Client: A glutamate sits beside a leucine-rich patch on my target, the bacterial ribonuclease VapC.

The target is: MIVDSSAMVAMLWKEPEAAPFLSAIIAAGGGLISAGNYLEASIVIDKQRDPAISAGLDNLLAELEIDIAPVTATQARLARQAYRDFGRGSGHPAKLNYGDCFAYALAVERGEPLLYKGDDFAHAGLARVVA

My starting minibinder is: NRSDAQDDADIEAGMELAAELMEENGASEEEIASFRASRSNSEEFAVLALDLLSIVVSGDESPEARQEARDKLKILKKVNRRMAQ

Computed backbone of the complex, before any changes:
């Protein structure tokens, strides 16, 4: 499975969605996060300016066996097309932002379902991890 | 090469650990008995696993506390995998 930054943050903040997300990742035996989404999540977490909280992101990845996938040129082209089709100003209800395009591209390139919070990708035609 | 007997033992160990964690969290004997009788425990296991995960990932917890939580989480992960199948 591919893990969006929204799912990582939800687990670290113990949001209501965290428990079903955790269960889904355990059942899958791990996952992938795009390096773009890793940075996105780290920016959110590191805003607290607390080394103990900042350590939590890498500890979470290690415990859940989530690997960081590199952003490739192929993914960049897929992400560009995703932004044209679903980005802000496209007229499409998905309204993907910059970070969403990394998760989209990795999911499409790998042919794997995406784990995400809320409705961020609901209309983008991706398989969703059932949590 | 796991057997049905080993699967049952893993589930039983996870159920016992979950009941112990519930007791430590202040659950009543009635709540624990209801949990043991339930056939649909996946949400409860996920919540308990999340609590243990919070300890495992915390930079503020001692190495001993984190290792103890990690060991317990491993037990609950086995039950979670069985319930997902």
């Amino acid at each position: 499975m591919i893990v969006d930054s929204s799912a990582m943050v939800a687990m670290l903040w113990k949001e209501p969605e965290a428990a079903p997300f955790l269960s889904a990742i355990i059942a899958a035996g791990g996952g992938l996060i795009s390096a773009g989404n890793y940075l996105e999540a780290s920016i959110v977490i590191d805003k607290q300016r607390d080394p103990a909280i900042s350590a939590g992101l890498d500890n979470l990845l290690a415990e859940l066996e989530i690997d960081i996938a590199p952003v490739t040129a192929t993914q960049a082209r897929l992400a560009r097309q995703a932004y044209r089709d679903f980005g802000r100003g496209s007229g499409h209800p998905a309204k993907l932002n910059y970070g969403d395009c990394f998760a989209y591209a990795l999911a499409v390139e790998r042919g794997e379902p995406l784990l995400y919070k809320g409705d961020d990708f609901a209309h983008a035609g991706l398989a969703r991890v059932v949590a | 090469n796991r057997s049905d007997a080993q699967d049952d033992a893993d589930i039983e160990a996870g159920m016992e650990l979950a009941a112990e964690l519930m007791e430590e969290n202040g659950a009543s004997e009635e709540e624990i008995a209801s949990f043991r009788a339930s056939r649909s425990n996946s949400e409860e296991f996920a919540v308990l696993a999340l609590d243990l995960l919070s300890i495992v990932v915390s930079g503020d917890e001692s190495p001993e506390a984190r290792q103890e939580a990690r060991d317990k989480l491993k037990i609950l992960k086995k039950v979670n995998r069985r319930m997902a199948q």

Consultant: That is the target's Glu63, which forms salt bridges with the binder's Arg70 and Lys77 on helix 4, while binder helix 3 covers target Leu22 and Leu60. Every structure here is predicted, and every binding outcome is inferred rather than measured.

Client: I'm thinking about L50F with L53S for the binder. Worth it?

Consultant: Probably not; binding is predicted to fall sharply. Both leucines sit on helix 3 and touch target Leu22, with Leu50 also reaching Ala18 and Ala19, and Leu53 reaching Leu60 and Glu63. The variant has no reliable docking. Phenylalanine may crowd the patch while serine leaves it uncovered. The starting design remains the parent, the best so far, on which each step builds.

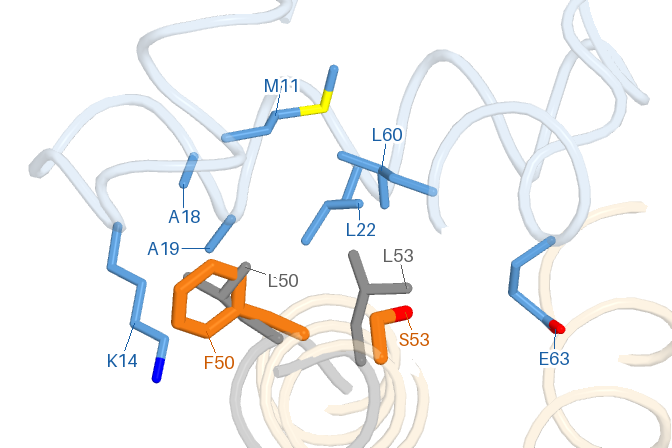
L50F and L53S, with old side chains gray, new ones orange, and target residues, including Ala19, Leu22 and Leu60, blue. Throughout, dashed lines are the polar contacts of just the one model drawn; some don't hold up in repeat predictions, and the text doesn't count them.

Client: Tell me plainly whether L50F with K77R helps or harms.

Consultant: It harms predicted binding badly, and again no convincing complex emerges. Binder Lys77 lies against target Ile26 and bonds to both the side chain and backbone of Glu63. Arginine keeps the charge but changes the geometry. L50F, shared with the previous step, is a suspect, though not isolated.

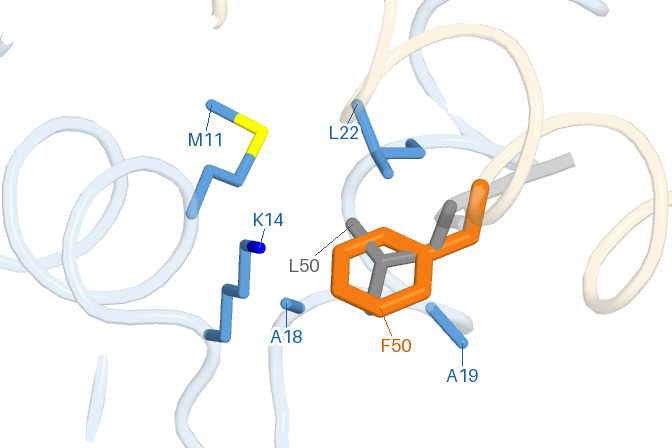
L50F near target Lys14, Ala18, Ala19 and Leu22.

Client: Would it bind better or worse after A49G, R70Q and L73I?

Consultant: Far worse, by prediction, with no dependable placement. Binder Ala49 only grazes target Leu22, but glycine could loosen helix 3. Arg70 and Leu73 both meet target Glu63: glutamine cannot keep the salt bridge, and isoleucine may pack differently.

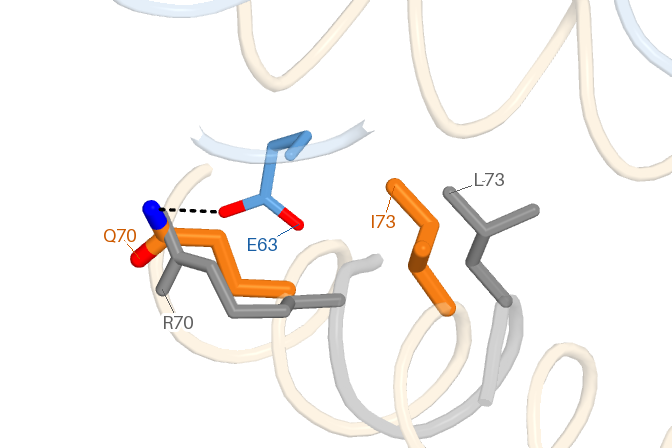
R70Q and L73I beside target Glu63.

Client: R66Q plus K77M: good idea or bad?

Consultant: Bad idea; modelled binding drops steeply. On helix 4, position 66 loses only a faint touch on target Asn59. Uncharged Met77 gives up the bonds to target Glu63 and lies against Leu22 and Ser23, while binder Asn80 loses part of its grip. Losing the charge pairing plausibly matters.

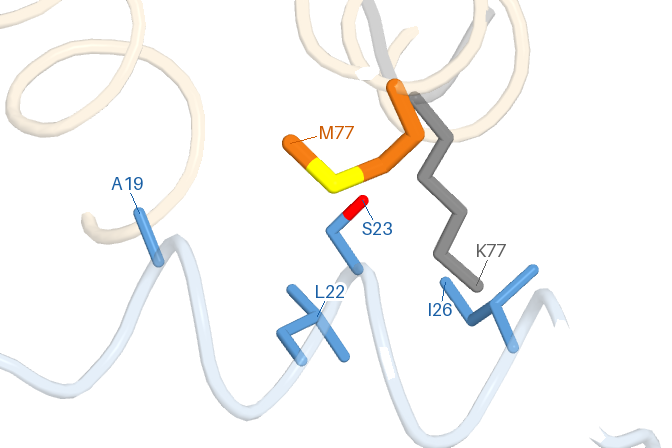
K77M near target Leu22, Ser23 and Ile26, with the old binder laid onto the new pose.

Client: Does D51E with N80S reduce the hold on the target?

Consultant: No, the predicted hold is about the same. Position 51 on helix 3 loses its salt bridge to target Lys14, and position 80 on helix 4 loses its hydrogen bonds to Ser23. Binder Arg81 newly rests on target Ile26, so those polar links seem dispensable or compensated. The parent stays.

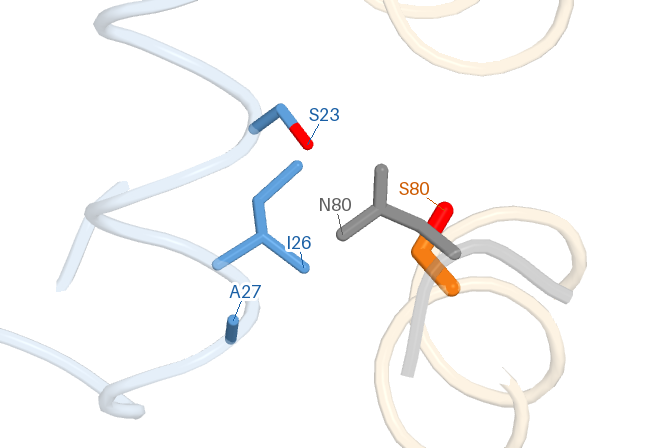
N80S near target Ser23, Ile26 and Ala27.

Client: What would you expect from V56I and R81K?

Consultant: Expect weaker binding. Position 56 on helix 3 meets target Glu63 with either side chain, and Lys81 loses just a light touch on Ile26. The contacts don't really explain the drop.

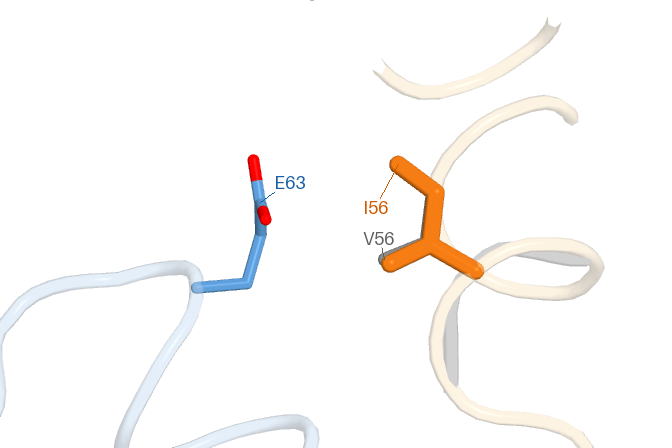
V56I beside target Glu63.

Client: Are V47K and A49L worth making?

Consultant: Probably, yes. A gain is predicted, making this the new parent. On helix 3, position 47 still only brushes target Ala19, but Leu49 settles against Leu22, which alanine scarcely reaches. Binder Asn41 and Arg81 also gain hydrogen bonds, to target Ser23 and the Ile26 backbone respectively. Fuller hydrophobic packing may contribute, though neither mutation is isolated.

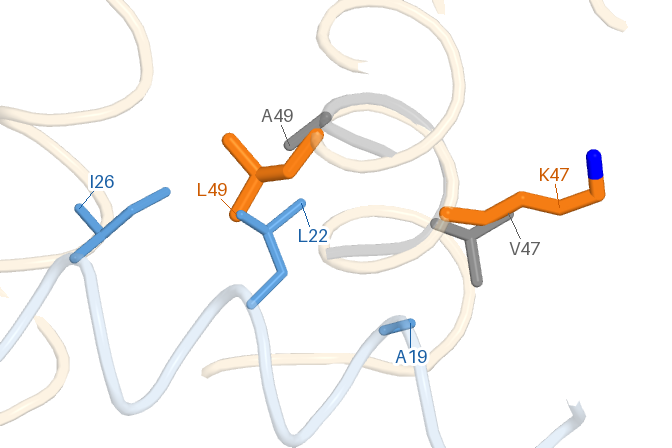
A49L and V47K near target Ala19, Leu22 and Ile26.

Client: Do L50I, V57I and L73R help or harm?

Consultant: They harm predicted binding severely, leaving no credible docking. In the parent, Leu50 covers target Ala18 and Leu22, Val57 on helix 3 meets Asn59 and Leu60, and Leu73 leans on Glu63. Branching near the backbone at 50, or another positive charge at 73, might spoil the fit.

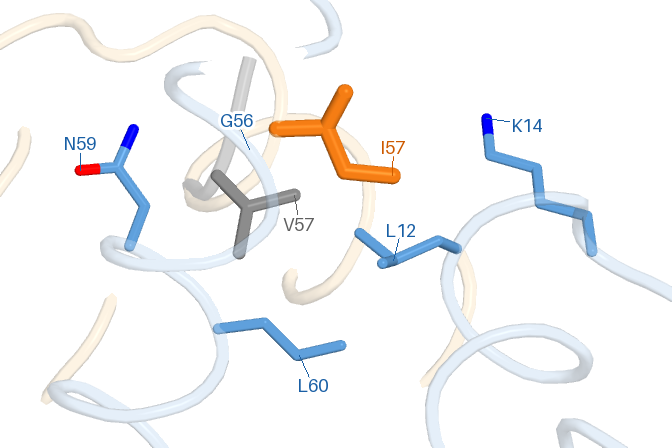
V57I near target Leu12, Asn59 and Leu60.

Client: Better or worse after L50Q, D51F and L73K?

Consultant: Much worse in the prediction, with no trustworthy complex. Two packing leucines turn polar, and phenylalanine cannot pair with target Lys14. Since that salt bridge is lost harmlessly with D51E and N80S, the leucines look the likelier cause.

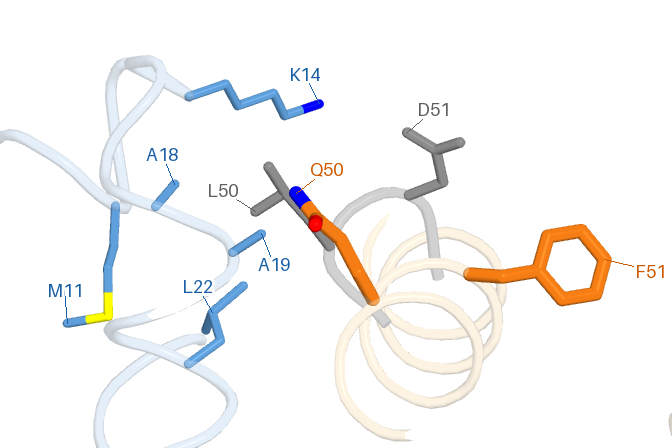
L50Q and D51F near target Lys14, Ala18 and Leu22.

Client: L21M, V57D and G59S: good idea or bad?

Consultant: Bad idea; computed binding plunges. Asp57 hardly reaches target Asn59, losing valine's backbone hydrogen bond to it and the packing against Leu60. A carboxylate probably suits that greasy spot poorly. Binder Leu53 and Val56 also lose contacts, and loop residue 59 stops grazing target Ala52 and Ala55. Position 21 on helix 1 stays outside the interface.

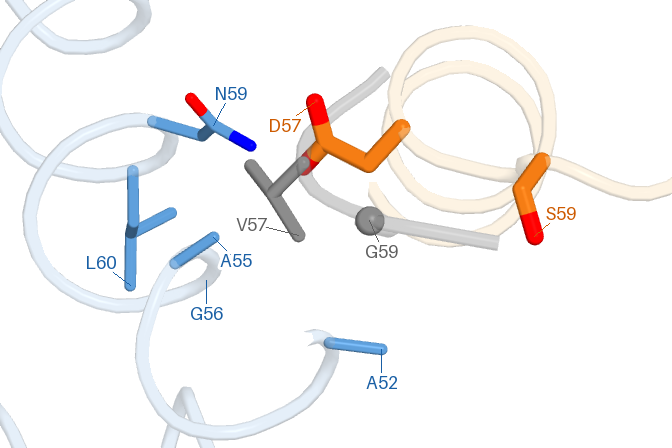
V57D and G59S near target Ala52, Asn59 and Leu60.

Client: Do V57M and D60I reduce the hold?

Consultant: Yes, the modelled hold is reduced. Met57 still meets target Leu60 but lets go of Asn59, and the binder's loop residue 60 loses its slight touch on Ala52. The salt bridge to target Lys14 goes too. Being hydrophobic may not be enough at 57.

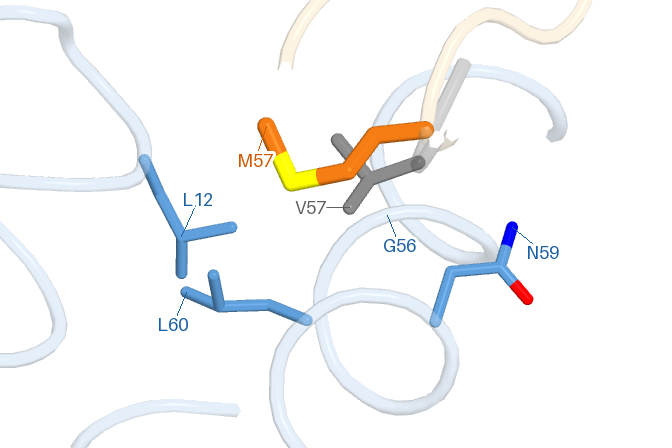
V57M near target Gly56, Asn59 and Leu60.

Client: What should I expect from E43L with V57I?

Consultant: Expect stronger binding, probably, so both join the parent. On helix 3, Leu43 gains a nonpolar contact with target Pro20, where glutamate has no lasting contact. Ile57, branched like valine, keeps the hydrogen bond and packing at target Asn59 and Leu60. The credit can't be divided, but V57I now looks an unlikely cause of the collapse alongside L50I and L73R.

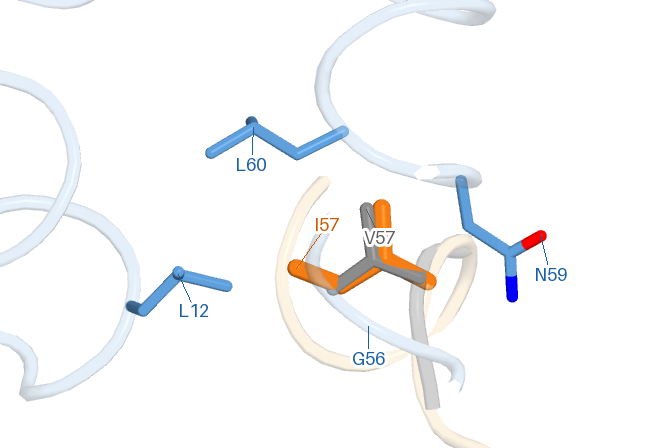
V57I near target Leu12, Gly56, Asn59 and Leu60.

Client: Is L53K with N80E worth it?

Consultant: Probably not; a large loss is predicted, with no settled docking. Lysine puts a charge where Leu53 lies between target Leu22 and Leu60, which is likely costly. Glutamate adds another where Asn80 meets target Ser23 and Ile26.

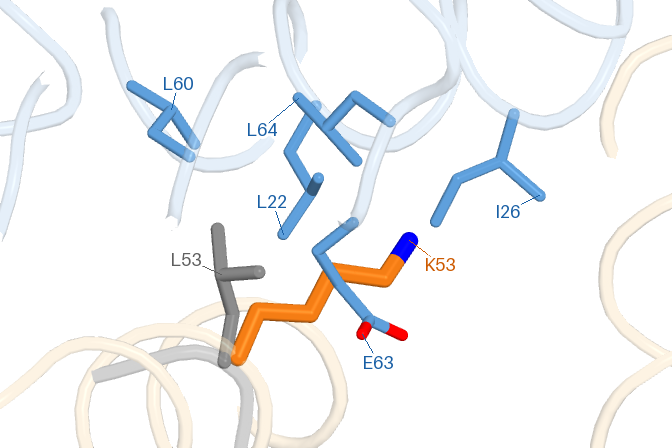
L53K near target Leu22, Leu60 and Glu63, with the variant laid onto the earlier design's pose.

Client: Plainly, do A46S and L49A help or harm?

Consultant: They harm predicted binding greatly. Ser46 on helix 3 stays against target Ala19 and adds a hydrogen bond to Ser23, but binder Asn41 and Asn80 each lose a bond to that serine. Ala49 scarcely reaches target Leu22, and Leu43 leaves Pro20. Either mutation could be unsettling this region.

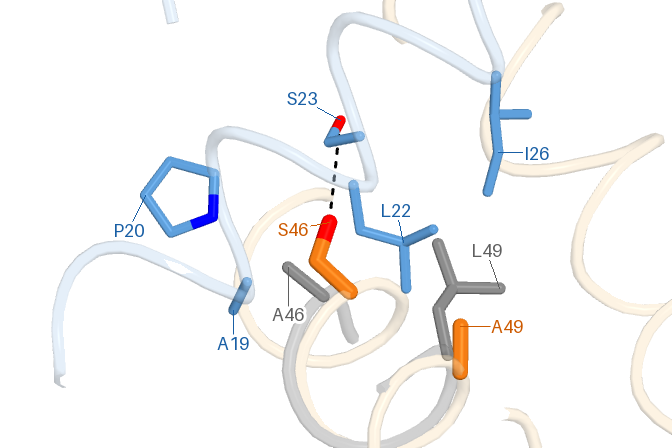
A46S and L49A near target Ala19, Pro20, Leu22 and Ser23.

Client: Better or worse with S42T, L49A and N80L?

Consultant: Better, the prediction says, and this becomes the parent. Leu80 gives up hydrogen bonds to target Ser23 but stays against Ile26, a natural hydrophobic partner. Thr42 on helix 3 newly skims target Ser23, while Ala49 again sheds packing. Leu49 thus seems unnecessary here, which casts suspicion on A46S in the previous step.

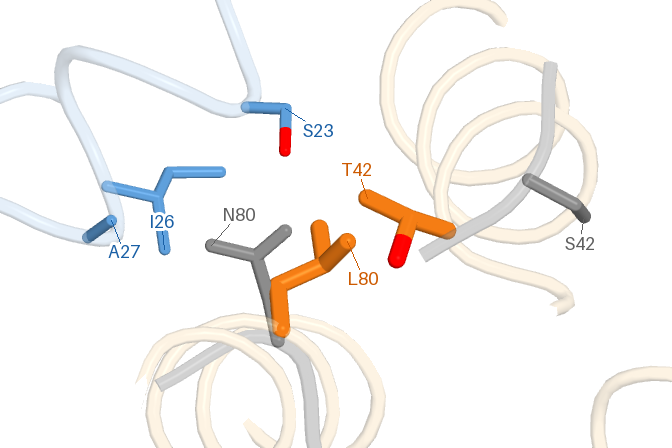
N80L and S42T near target Ser23, Ile26 and Ala27.

Client: D8A and N41K: good idea or bad?

Consultant: Neither, really. Predicted binding holds steady, and the parent stays. Position 8 on helix 1 and loop position 41 make no lasting target contact before or after.

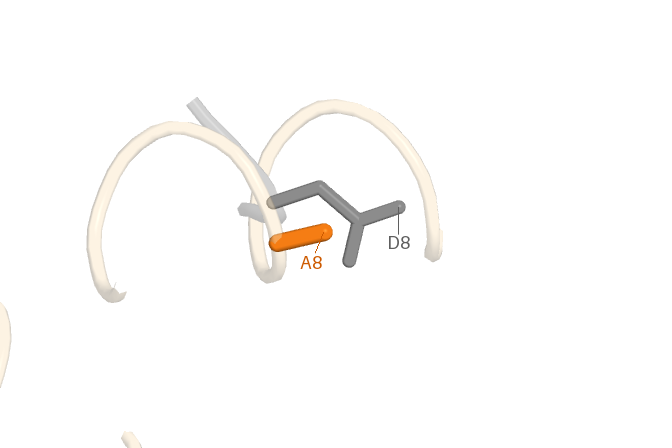
D8A, with no target residue close enough to draw.

Client: Do G59P and R82K weaken the hold?

Consultant: No, the expected hold is essentially unaffected. The binder's Pro59 nestles against target Ala52 and Ala55, where glycine only brushes Ala52, yet brings no evident benefit. Position 82 on helix 4 stays out of contact. Neither mutation is kept.

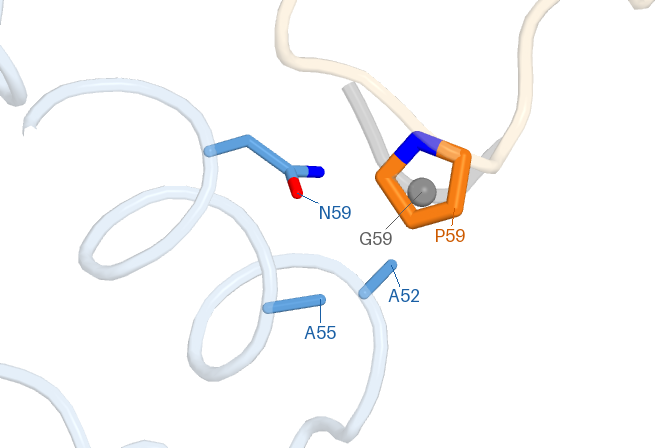
G59P near target Ala52, Ala55 and Asn59.

Client: Which design comes out best overall?

Consultant: The current parent, predicted to bind far better than the start, with a confidently modelled interface. It carries S42T, E43L, V47K, V57I and N80L, with position 49 back to alanine.

Its sequence is: NRSDAQDDADIEAGMELAAELMEENGASEEEIASFRASRSNTLEFAKLALDLLSIVISGDESPEARQEARDKLKILKKVLRRMAQ

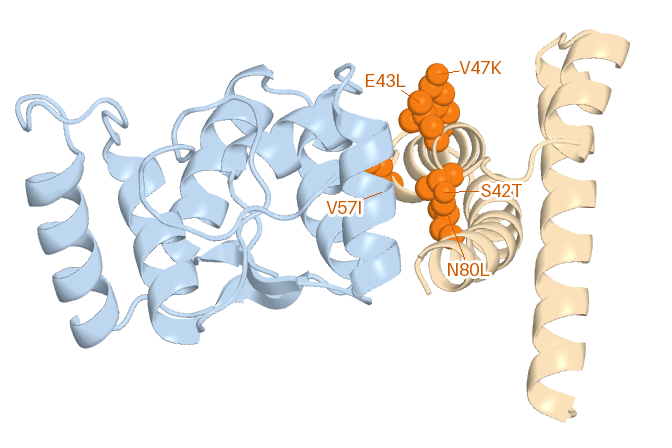
The final complex, with the target pale blue, the binder pale orange, and side chains that differ from the start as orange spheres.

Client: So what does this target want from a binder?

Consultant: The predictions favor a hydrophobic face on helix 3: leucine at 43 against target Pro20, alanine at 46 against Ala19, leucines at 50 and 53 around Leu22, and valine or isoleucine at 57 against Asn59 and Leu60. Around target Glu63, they favor the binder's Arg70 and Lys77 for charge, with Val56 and Leu73 for packing. Binder Leu80 and Arg81 cover target Ile26.

Because the mutations come in groups, these preferences are inferences. Polar links to target Lys14 and Ser23 look optional. The predictions argue against reshaping binder Leu50 or Leu73, putting polar or charged side chains at 46, 53 or 57, and removing the positive charges facing target Glu63.